# Mutational analysis of a nanobody against a Paraburkholderia NIPSNAP protein

A leucine on a helix of the target, a NIPSNAP protein from Paraburkholderia, lay at the center of the site studied here, surrounded by side chains from a 117-residue nanobody. All structures and outcomes described here were computed, and none was verified by experiment.

Target sequence: MFYELRTYICTPGRLHAVAERFEHPVLGIFHELGIQTIGFWTTEADSKSELIYLLKWNSEAERAEKMGAFLKDPRWLEAKLSSERDGPIVESFSAKTLTPTTFSALR

Starting nanobody sequence: QVQLQESGGGLVEAGGSLRLSCLGSGLTVPFLLDGWFRQAPGKEREFVASILWVTGRTNYADSVKGRFTISRDNAKNTVYLQMSSLKPEDTAVYYCAGVNKEGQVVWGQGTQVTVSS

Backbone model:
Amino acid sequence: MFYELRTYICTPGRLHAVAERFEHPVLGIFHELGIQTIGFWTTEADSKSELIYLLKWNSEAERAEKMGAFLKDPRWLEAKLSSERDGPIVESFSAKTLTPTTFSALR
Amino acid sequence: QVQLQESGGGLVEAGGSLRLSCLGSGLTVPFLLDGWFRQAPGKEREFVASILWVTGRTNYADSVKGRFTISRDNAKNTVYLQMSSLKPEDTAVYYCAGVNKEGQVVWGQGTQVTVSS
């Protein structure tokens, strides 16, 4: 069991487009696949807009299976193409695997 | 480097037909999703049609449903848009696009379709 922190650095002016794509269809697909979402946050610092979210995984096998299914979901593919009709809305993406400490409330 | 090239645009009378082609050069594997968009002067680029690689499932904008057909020839790395019963409001630059297995969107340069009344 581990957490995954995922960070999208948004194209300038496109944070709302990224958030809207998460709101529909991404969250619905996550729910249908049983992907555990802990939270979604936005931040604006140093002229960068970011959308950051935290996922919980029981195993790497679960992560690989469910993220693989998500990346091929027709609703995701259609939303990706449509939301980016005027260019990319995400400049870069990063992910960190997190192991909780014994003093963390999320264990 | 993958490039998409549209062809088959031109001038056609209302009620006529055209077939657009989109050739994927440098493409070693098919896109997971292919699509067509169009942009009329002064308007935003709008969705026209899409086709999924794995299932062949298609999707169409309401304004073209029943008149336009998207198809794919995997051997030729080519996506087609068959347009029938064309109307003056179909006048636009038509763009093909695809989403590859890495999740990247690739766009063509566009081809002009002009429908005269």

Residues are numbered sequentially along each chain, not by an antibody scheme. In the starting model, the central leucine, target Leu81, was contacted by binder Leu33 in CDR1, Val99 and Val105 in CDR3, and framework residues Phe37 and Trp107. Nearby, binder Leu32, Leu33 and Val99 met target Leu77, and binder Leu52 rested on target Pro74. Target Arg85, in an adjoining loop, formed a salt bridge with binder Glu44 and a hydrogen bond with the backbone of binder Arg45.

All mutations were in the nanobody. Each mutant was compared with its parent, the best design at that point, which was replaced only when a mutant improved on it.

## Val105Trp

Set against the parent, the Val105Trp mutant was predicted to be a much weaker binder. Val105 in CDR3 had packed against target Lys80, Leu81 and Glu84, whereas the mutant could not be placed reliably on the target. The large indole ring probably did not fit a space suited to valine.

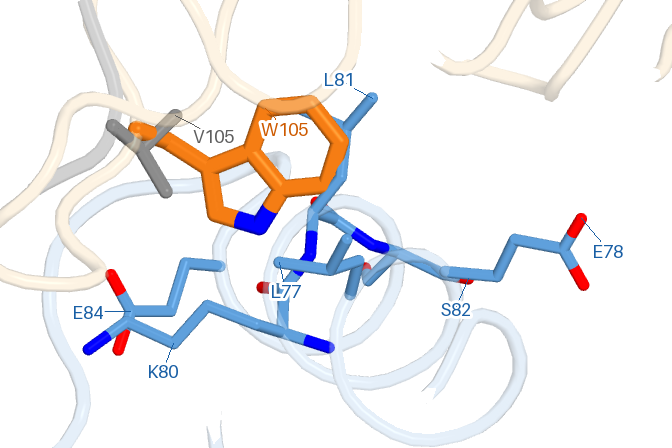
Val105Trp is overlaid on the parent's pose near target Lys80, Leu81 and Glu84, with the old side chain in gray, the new one in orange and target residues in blue. Each close-up shows one of several predicted models, with close polar atoms joined by dashes; the text follows the consensus of the predictions, so the two can differ.

## Leu32Phe, Ser50Asn and Arg57His

Modelling Leu32Phe, Ser50Asn and Arg57His together suggested far poorer binding. Leu32 in CDR1 had rested on target Leu77, while Ser50 and Arg57 in CDR2 had only grazed target Glu78 and Pro74, respectively. No dependable binding arrangement emerged, and the loss could not be assigned to one mutation.

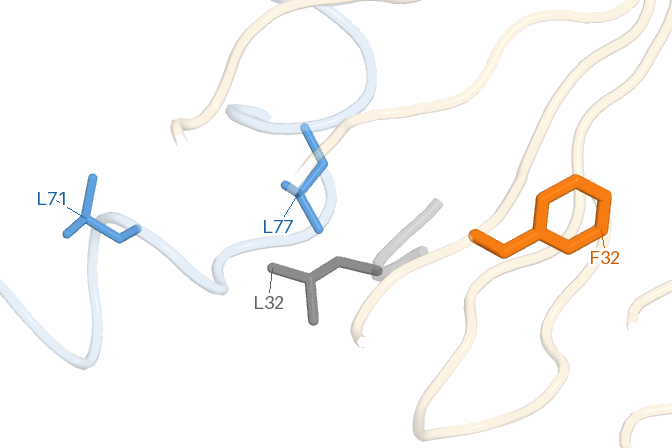
Leu32Phe is overlaid on the parent's pose beside target Leu71 and Leu77.

## Leu32Phe

Leu32Phe alone left the nanobody a weaker predicted binder. The phenylalanine kept the contact with target Leu77 and also reached target Lys72, so the contacts did not explain the decline. The loss was smaller than in the triple mutant, suggesting that the CDR2 mutations had added to it there.

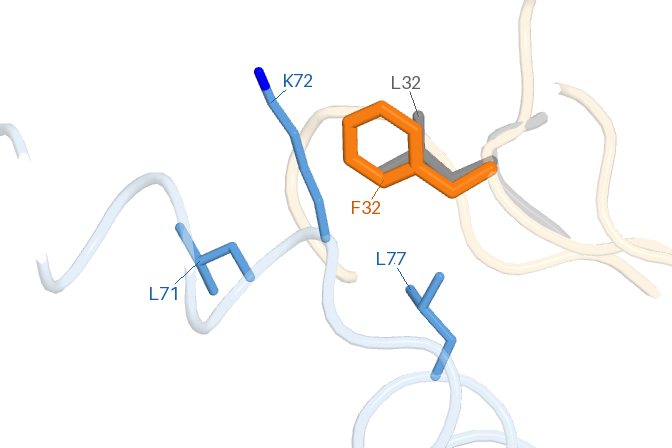
Leu32Phe is shown with target Leu71, Lys72 and Leu77.

## Asn100Leu

The Asn100Leu mutant was predicted to bind about as well as the parent and was not retained. Neither side chain at this CDR3 position engaged the target consistently, so the added hydrophobic surface had no evident partner. Elsewhere, binder Ala97 gained packing on target Leu81, while binder Val105 lost its contact with target Glu84.

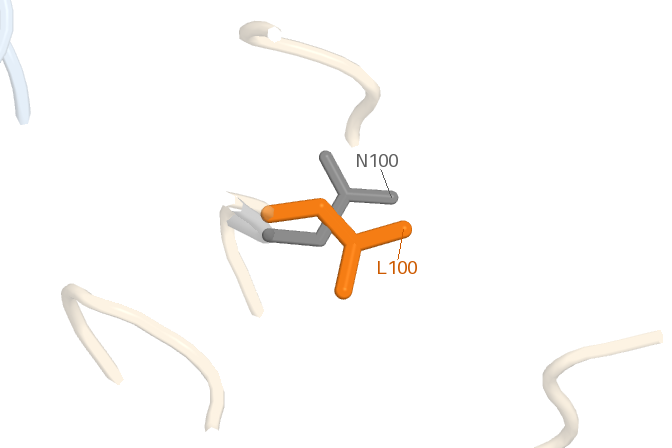
Asn100Leu is shown with no target residue close enough to draw.

## Gly35Leu

Modelling Gly35Leu pointed to much poorer binding. Gly35 in CDR1 had made only marginal contact with target Leu81, and the mutant had no well-defined position on the target. Because glycine has no side chain, it probably left room for target Leu81 that the new leucine took away.

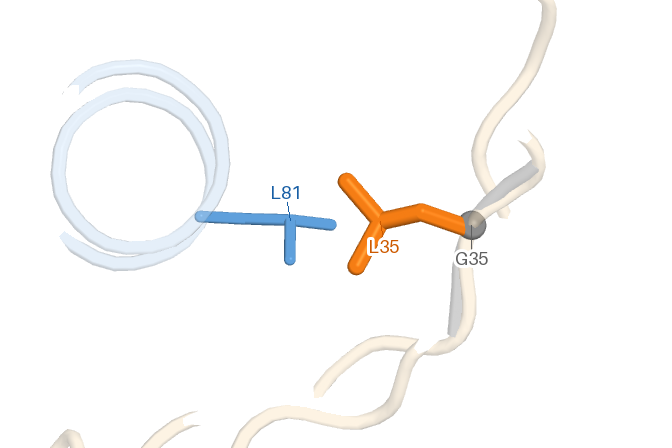
Gly35Leu is overlaid on the parent's pose next to target Leu81.

## Leu33Trp, Gly35Val and Ser50Arg

Leu33Trp, Gly35Val and Ser50Arg made the nanobody a far weaker predicted binder. Leu33 had packed against target Leu77, Glu78 and Leu81, with binder Gly35 and Ser50 just reaching target Leu81 and Glu78, respectively. The mutant yielded no reliable complex. All three side chains grew, so crowding against the helix was a plausible cause, outweighing any attraction between the arginine and target Glu78.

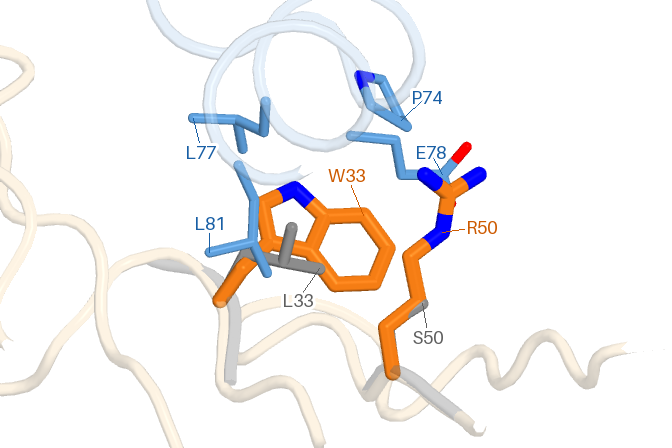
Leu33Trp and Ser50Arg are overlaid on the parent's pose near target Pro74, Leu77, Glu78 and Leu81.

## Ser50Gly and Asn59Val

Compared with the parent, the mutant carrying Ser50Gly and Asn59Val was expected to bind much more weakly. Both CDR2 residues had lightly touched target Glu78, and the mutant's placement was uncertain. Removing polar groups beside a carboxylate may have been unfavorable, although such slight contacts did not readily account for so large a loss.

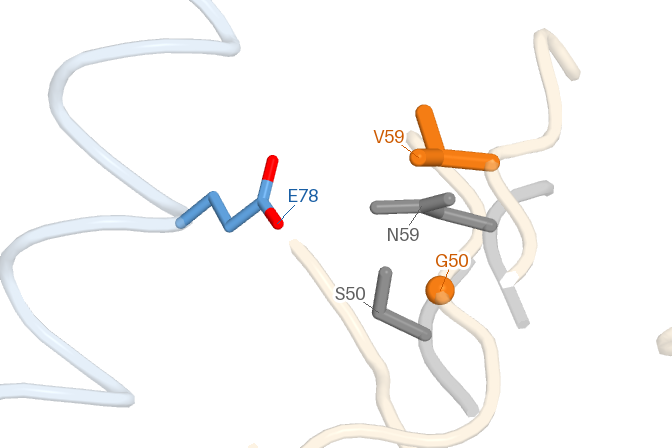
Asn59Val and Ser50Gly are shown with target Glu78.

## Leu33Met, Gly35Arg and Arg57Glu

Calculations on Leu33Met, Gly35Arg and Arg57Glu indicated far poorer binding. The mutant had no credible docked structure, leaving no counterpart to Leu33's packing on target Leu77, Glu78 and Leu81 or to Arg57's faint contact with target Pro74. A long, charged arginine beside target Leu81 was a likely liability, consistent with Gly35Leu, but its effect was not isolated.

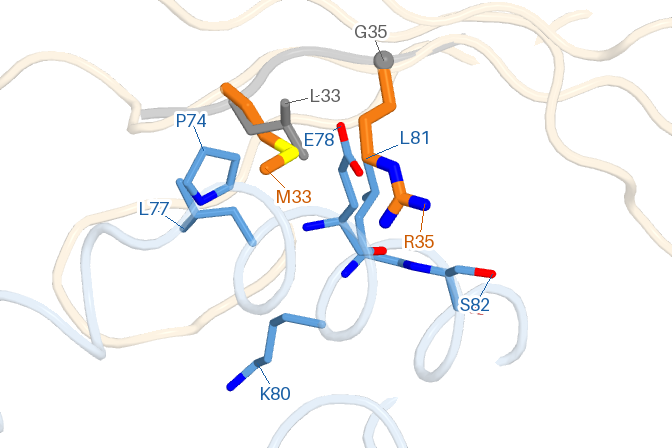
Leu33Met and Gly35Arg are overlaid on the parent's pose near target Leu77, Glu78 and Leu81.

## Leu33Ile, Arg57Val and Val99Gln

Leu33Ile, Arg57Val and Val99Gln left the nanobody a much weaker binder in the prediction. Leu33 and Val99 had both packed on target Leu77 and Leu81, with Val99 also meeting target Lys80, while Arg57 lay at the edge by target Pro74. The mutant could not be positioned with confidence. A polar amide at position 99, or altered branching at position 33, may have disturbed the hydrophobic center.

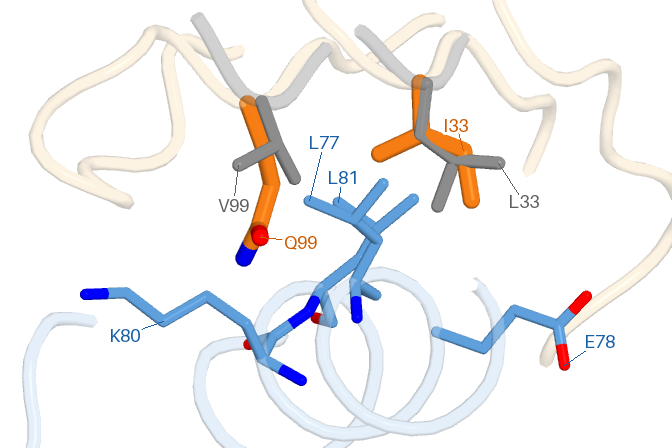
Leu33Ile and Val99Gln are overlaid on the parent's pose near target Leu77, Glu78, Lys80 and Leu81.

## Val29Ala, Leu32Tyr and Thr55Asn

The mutant combining Val29Ala, Leu32Tyr and Thr55Asn was predicted to be a stronger binder and became the parent. Where Leu32 had met only target Leu77, Tyr32 also packed on target Leu71 and Lys72. Position 29 in CDR1 and position 55 in CDR2 had no stable target contact before or after.

The broader packing may have helped, but an aromatic ring alone was an insufficient explanation, since Leu32Phe had lowered predicted binding. The tyrosine hydroxyl or the accompanying mutations could have made the difference.

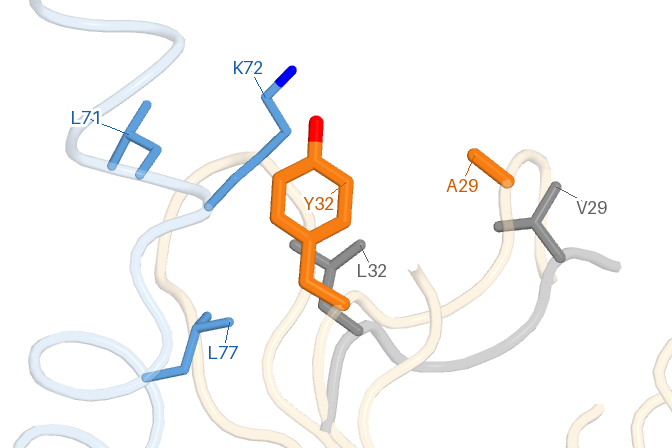
Leu32Tyr and Val29Ala are shown with target Leu71, Lys72 and Leu77.

## Gly103Gln

Modelling Gly103Gln suggested better binding, and the mutation was carried forward. Gly103 in CDR3 had offered only a backbone hydrogen bond to target Lys80. Gln103 kept that bond, packed on target Leu71, and formed hydrogen bonds with target Trp76 and the backbone of target Leu71. Binder Tyr32 lost its own contact with target Leu71. Glutamine's reach and its amide, which can both donate and accept hydrogen bonds, probably suited these previously unused polar partners.

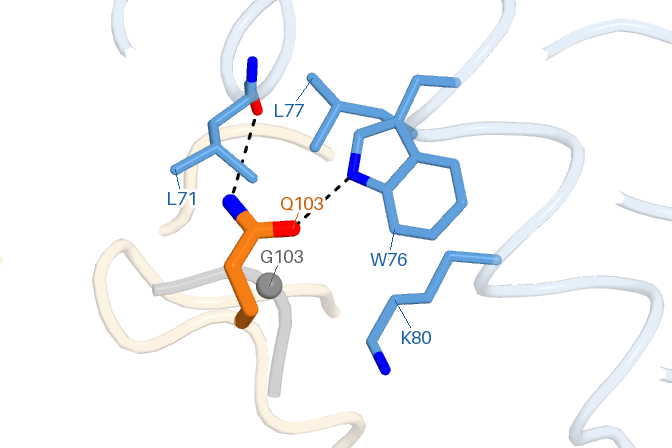
Gly103Gln is shown with target Leu71, Trp76, Leu77 and Lys80.

## Thr28Asn, Trp53Ala and Lys101Leu

Thr28Asn, Trp53Ala and Lys101Leu left the nanobody an equally good predicted binder, and the parent was kept. These positions, one in each CDR, made no persistent contact with the target in either design. That probably explained why such different side chains were tolerated together.

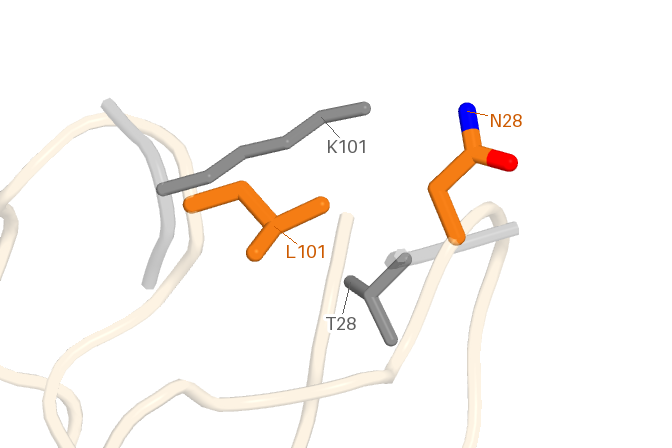
Thr28Asn and Lys101Leu are shown with no target residue within drawing range.

## Leu33His, Ala97Gln and Val99Pro

Relative to the parent, the mutant with Leu33His, Ala97Gln and Val99Pro was computed to be a far weaker binder. Leu33 and Val99 had covered target Leu77 and Leu81, and Ala97 in CDR3 had brushed target Leu81. No trustworthy complex was obtained. Polar groups beside these leucines, or a proline constraining CDR3, could each have been responsible.

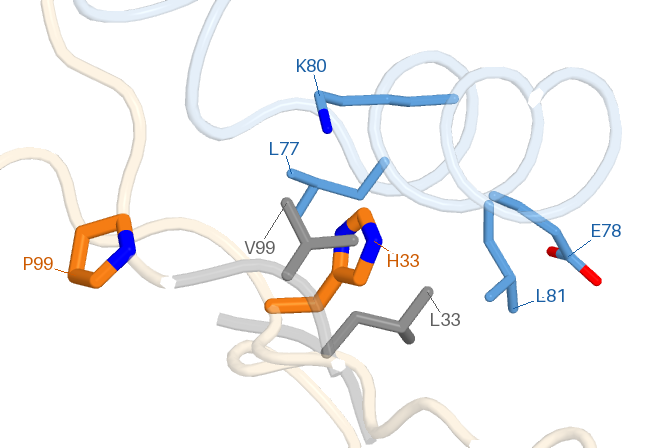
Leu33His and Val99Pro are shown with target Leu77, Glu78, Lys80 and Leu81.

## Leu33Phe

The calculation for Leu33Phe suggested much poorer binding. Phe33 packed on the same target residues as the leucine, Leu77, Glu78 and Leu81, although binder Val105 lost its contact with target Glu84. The contacts alone did not explain the size of the decline, as Asn100Leu had lost that same contact without penalty. The rigid ring may have fitted the helix less well, implying that shape mattered here as well as hydrophobicity.

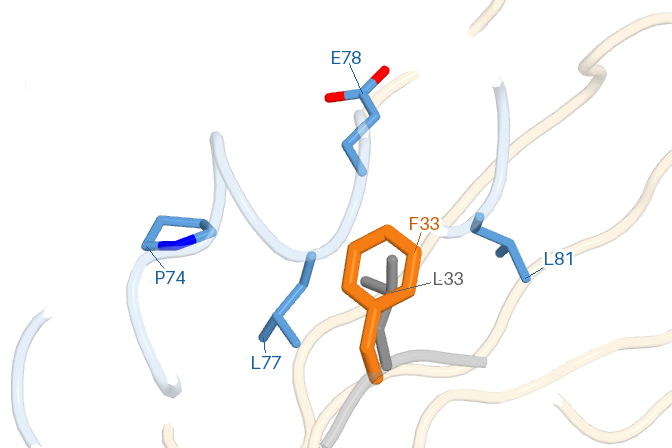
Leu33Phe is shown with target Pro74, Leu77, Glu78 and Leu81.

## Thr28Asn and Asn55Asp

Thr28Asn and Asn55Asp left predicted binding essentially unchanged and were not adopted. Neither position held a steady contact with the target before or after mutation, so the new negative charge in CDR2 apparently had little to attract or repel.

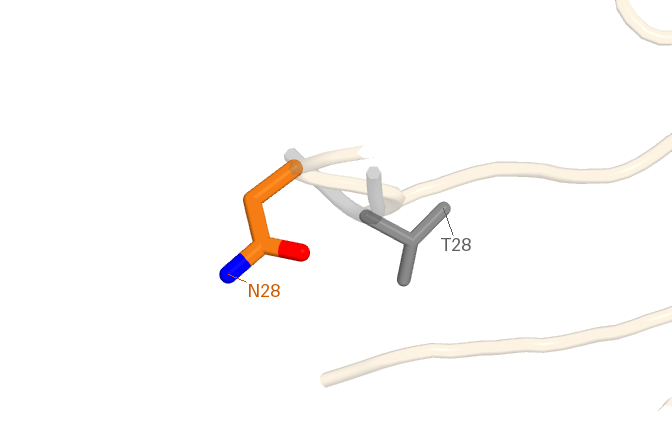
Thr28Asn is shown with no target residue near enough to include.

## Pro30Asn and Trp53Ala

The mutant carrying Pro30Asn and Trp53Ala was predicted to bind more strongly than the parent and replaced it. Neither position contacted the target consistently in either design, so the contacts offered no explanation. Removing the proline may have let CDR1 settle more favorably. Trp53Ala had earlier appeared in a neutral combination, but neither mutation was tested alone.

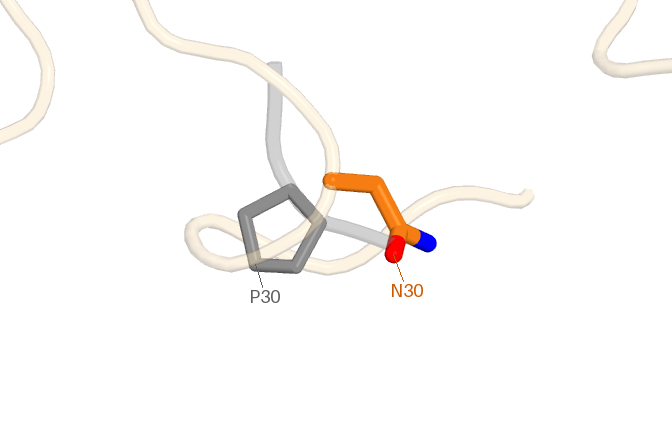
Pro30Asn is shown with no target residue close enough to draw.

## Ser50Lys

Modelling Ser50Lys indicated far poorer binding, and the parent was kept. Ser50 had only skimmed target Glu78, and although lysine might have paired with that carboxylate, the mutant had no reliable binding arrangement. Every mutant altered at position 50, including the one with the smaller glycine, had fared badly. Both the size and the hydroxyl of serine may therefore have mattered, though only lysine was tested alone.

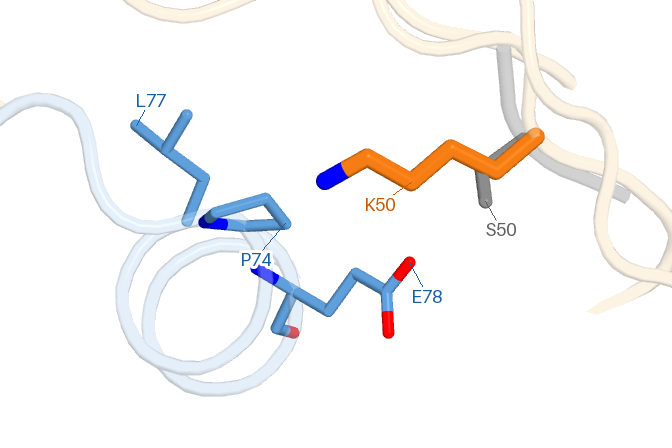
Ser50Lys is overlaid on the parent's pose near target Pro74, Leu77 and Glu78.

## Final design

The best design carried Val29Ala, Pro30Asn, Leu32Tyr, Trp53Ala, Thr55Asn and Gly103Gln. It was predicted to bind far better than the starting nanobody, and its interface was modelled with confidence. Binder Arg57 now packed on target Pro74 alongside binder Leu52, while the starting salt bridge from binder Glu44 was no longer among the contacts.

Final nanobody sequence: QVQLQESGGGLVEAGGSLRLSCLGSGLTANFYLDGWFRQAPGKEREFVASILAVNGRTNYADSVKGRFTISRDNAKNTVYLQMSSLKPEDTAVYYCAGVNKEQQVVWGQGTQVTVSS

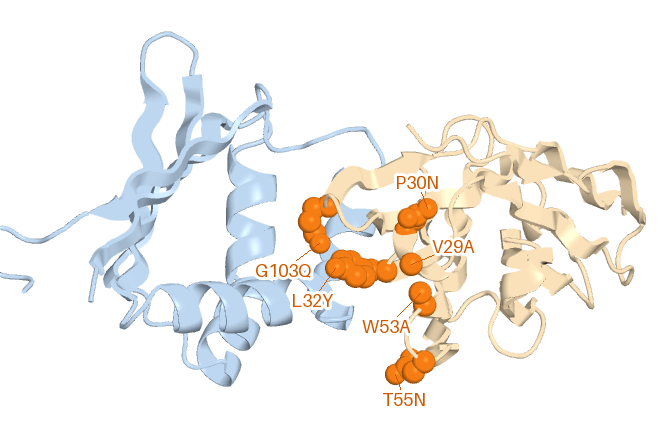
The final complex is shown with the target in pale blue, the binder in pale orange and the side chains that differ from the start as orange spheres.

## What the predictions favored

The predictions favored compact aliphatic side chains over target Leu77 and Leu81, supplied by binder Leu33, Val99 and Val105, with glycine at binder position 35 and serine at position 50. Framework residues completed this surface: binder Phe37 packed on target Leu81 and Arg85, while binder Trp107 and the backbone of binder Arg45 also engaged target Arg85.

The clearest predicted gain came at the rim, from a glutamine at binder position 103 that hydrogen-bonded to target Leu71 and Trp76. Tyrosine at binder position 32, against target Lys72 and Leu77, was favored only as part of a combination, as were the retained mutations away from the interface.

The predictions argued against phenylalanine at binder positions 32 and 33, tryptophan at 105, leucine at 35 and lysine at 50. Combinations that placed polar or charged side chains beside the central leucines also fared poorly. Overall, they favored preserving the close-fitting hydrophobic center and adding hydrogen bonds at its edge.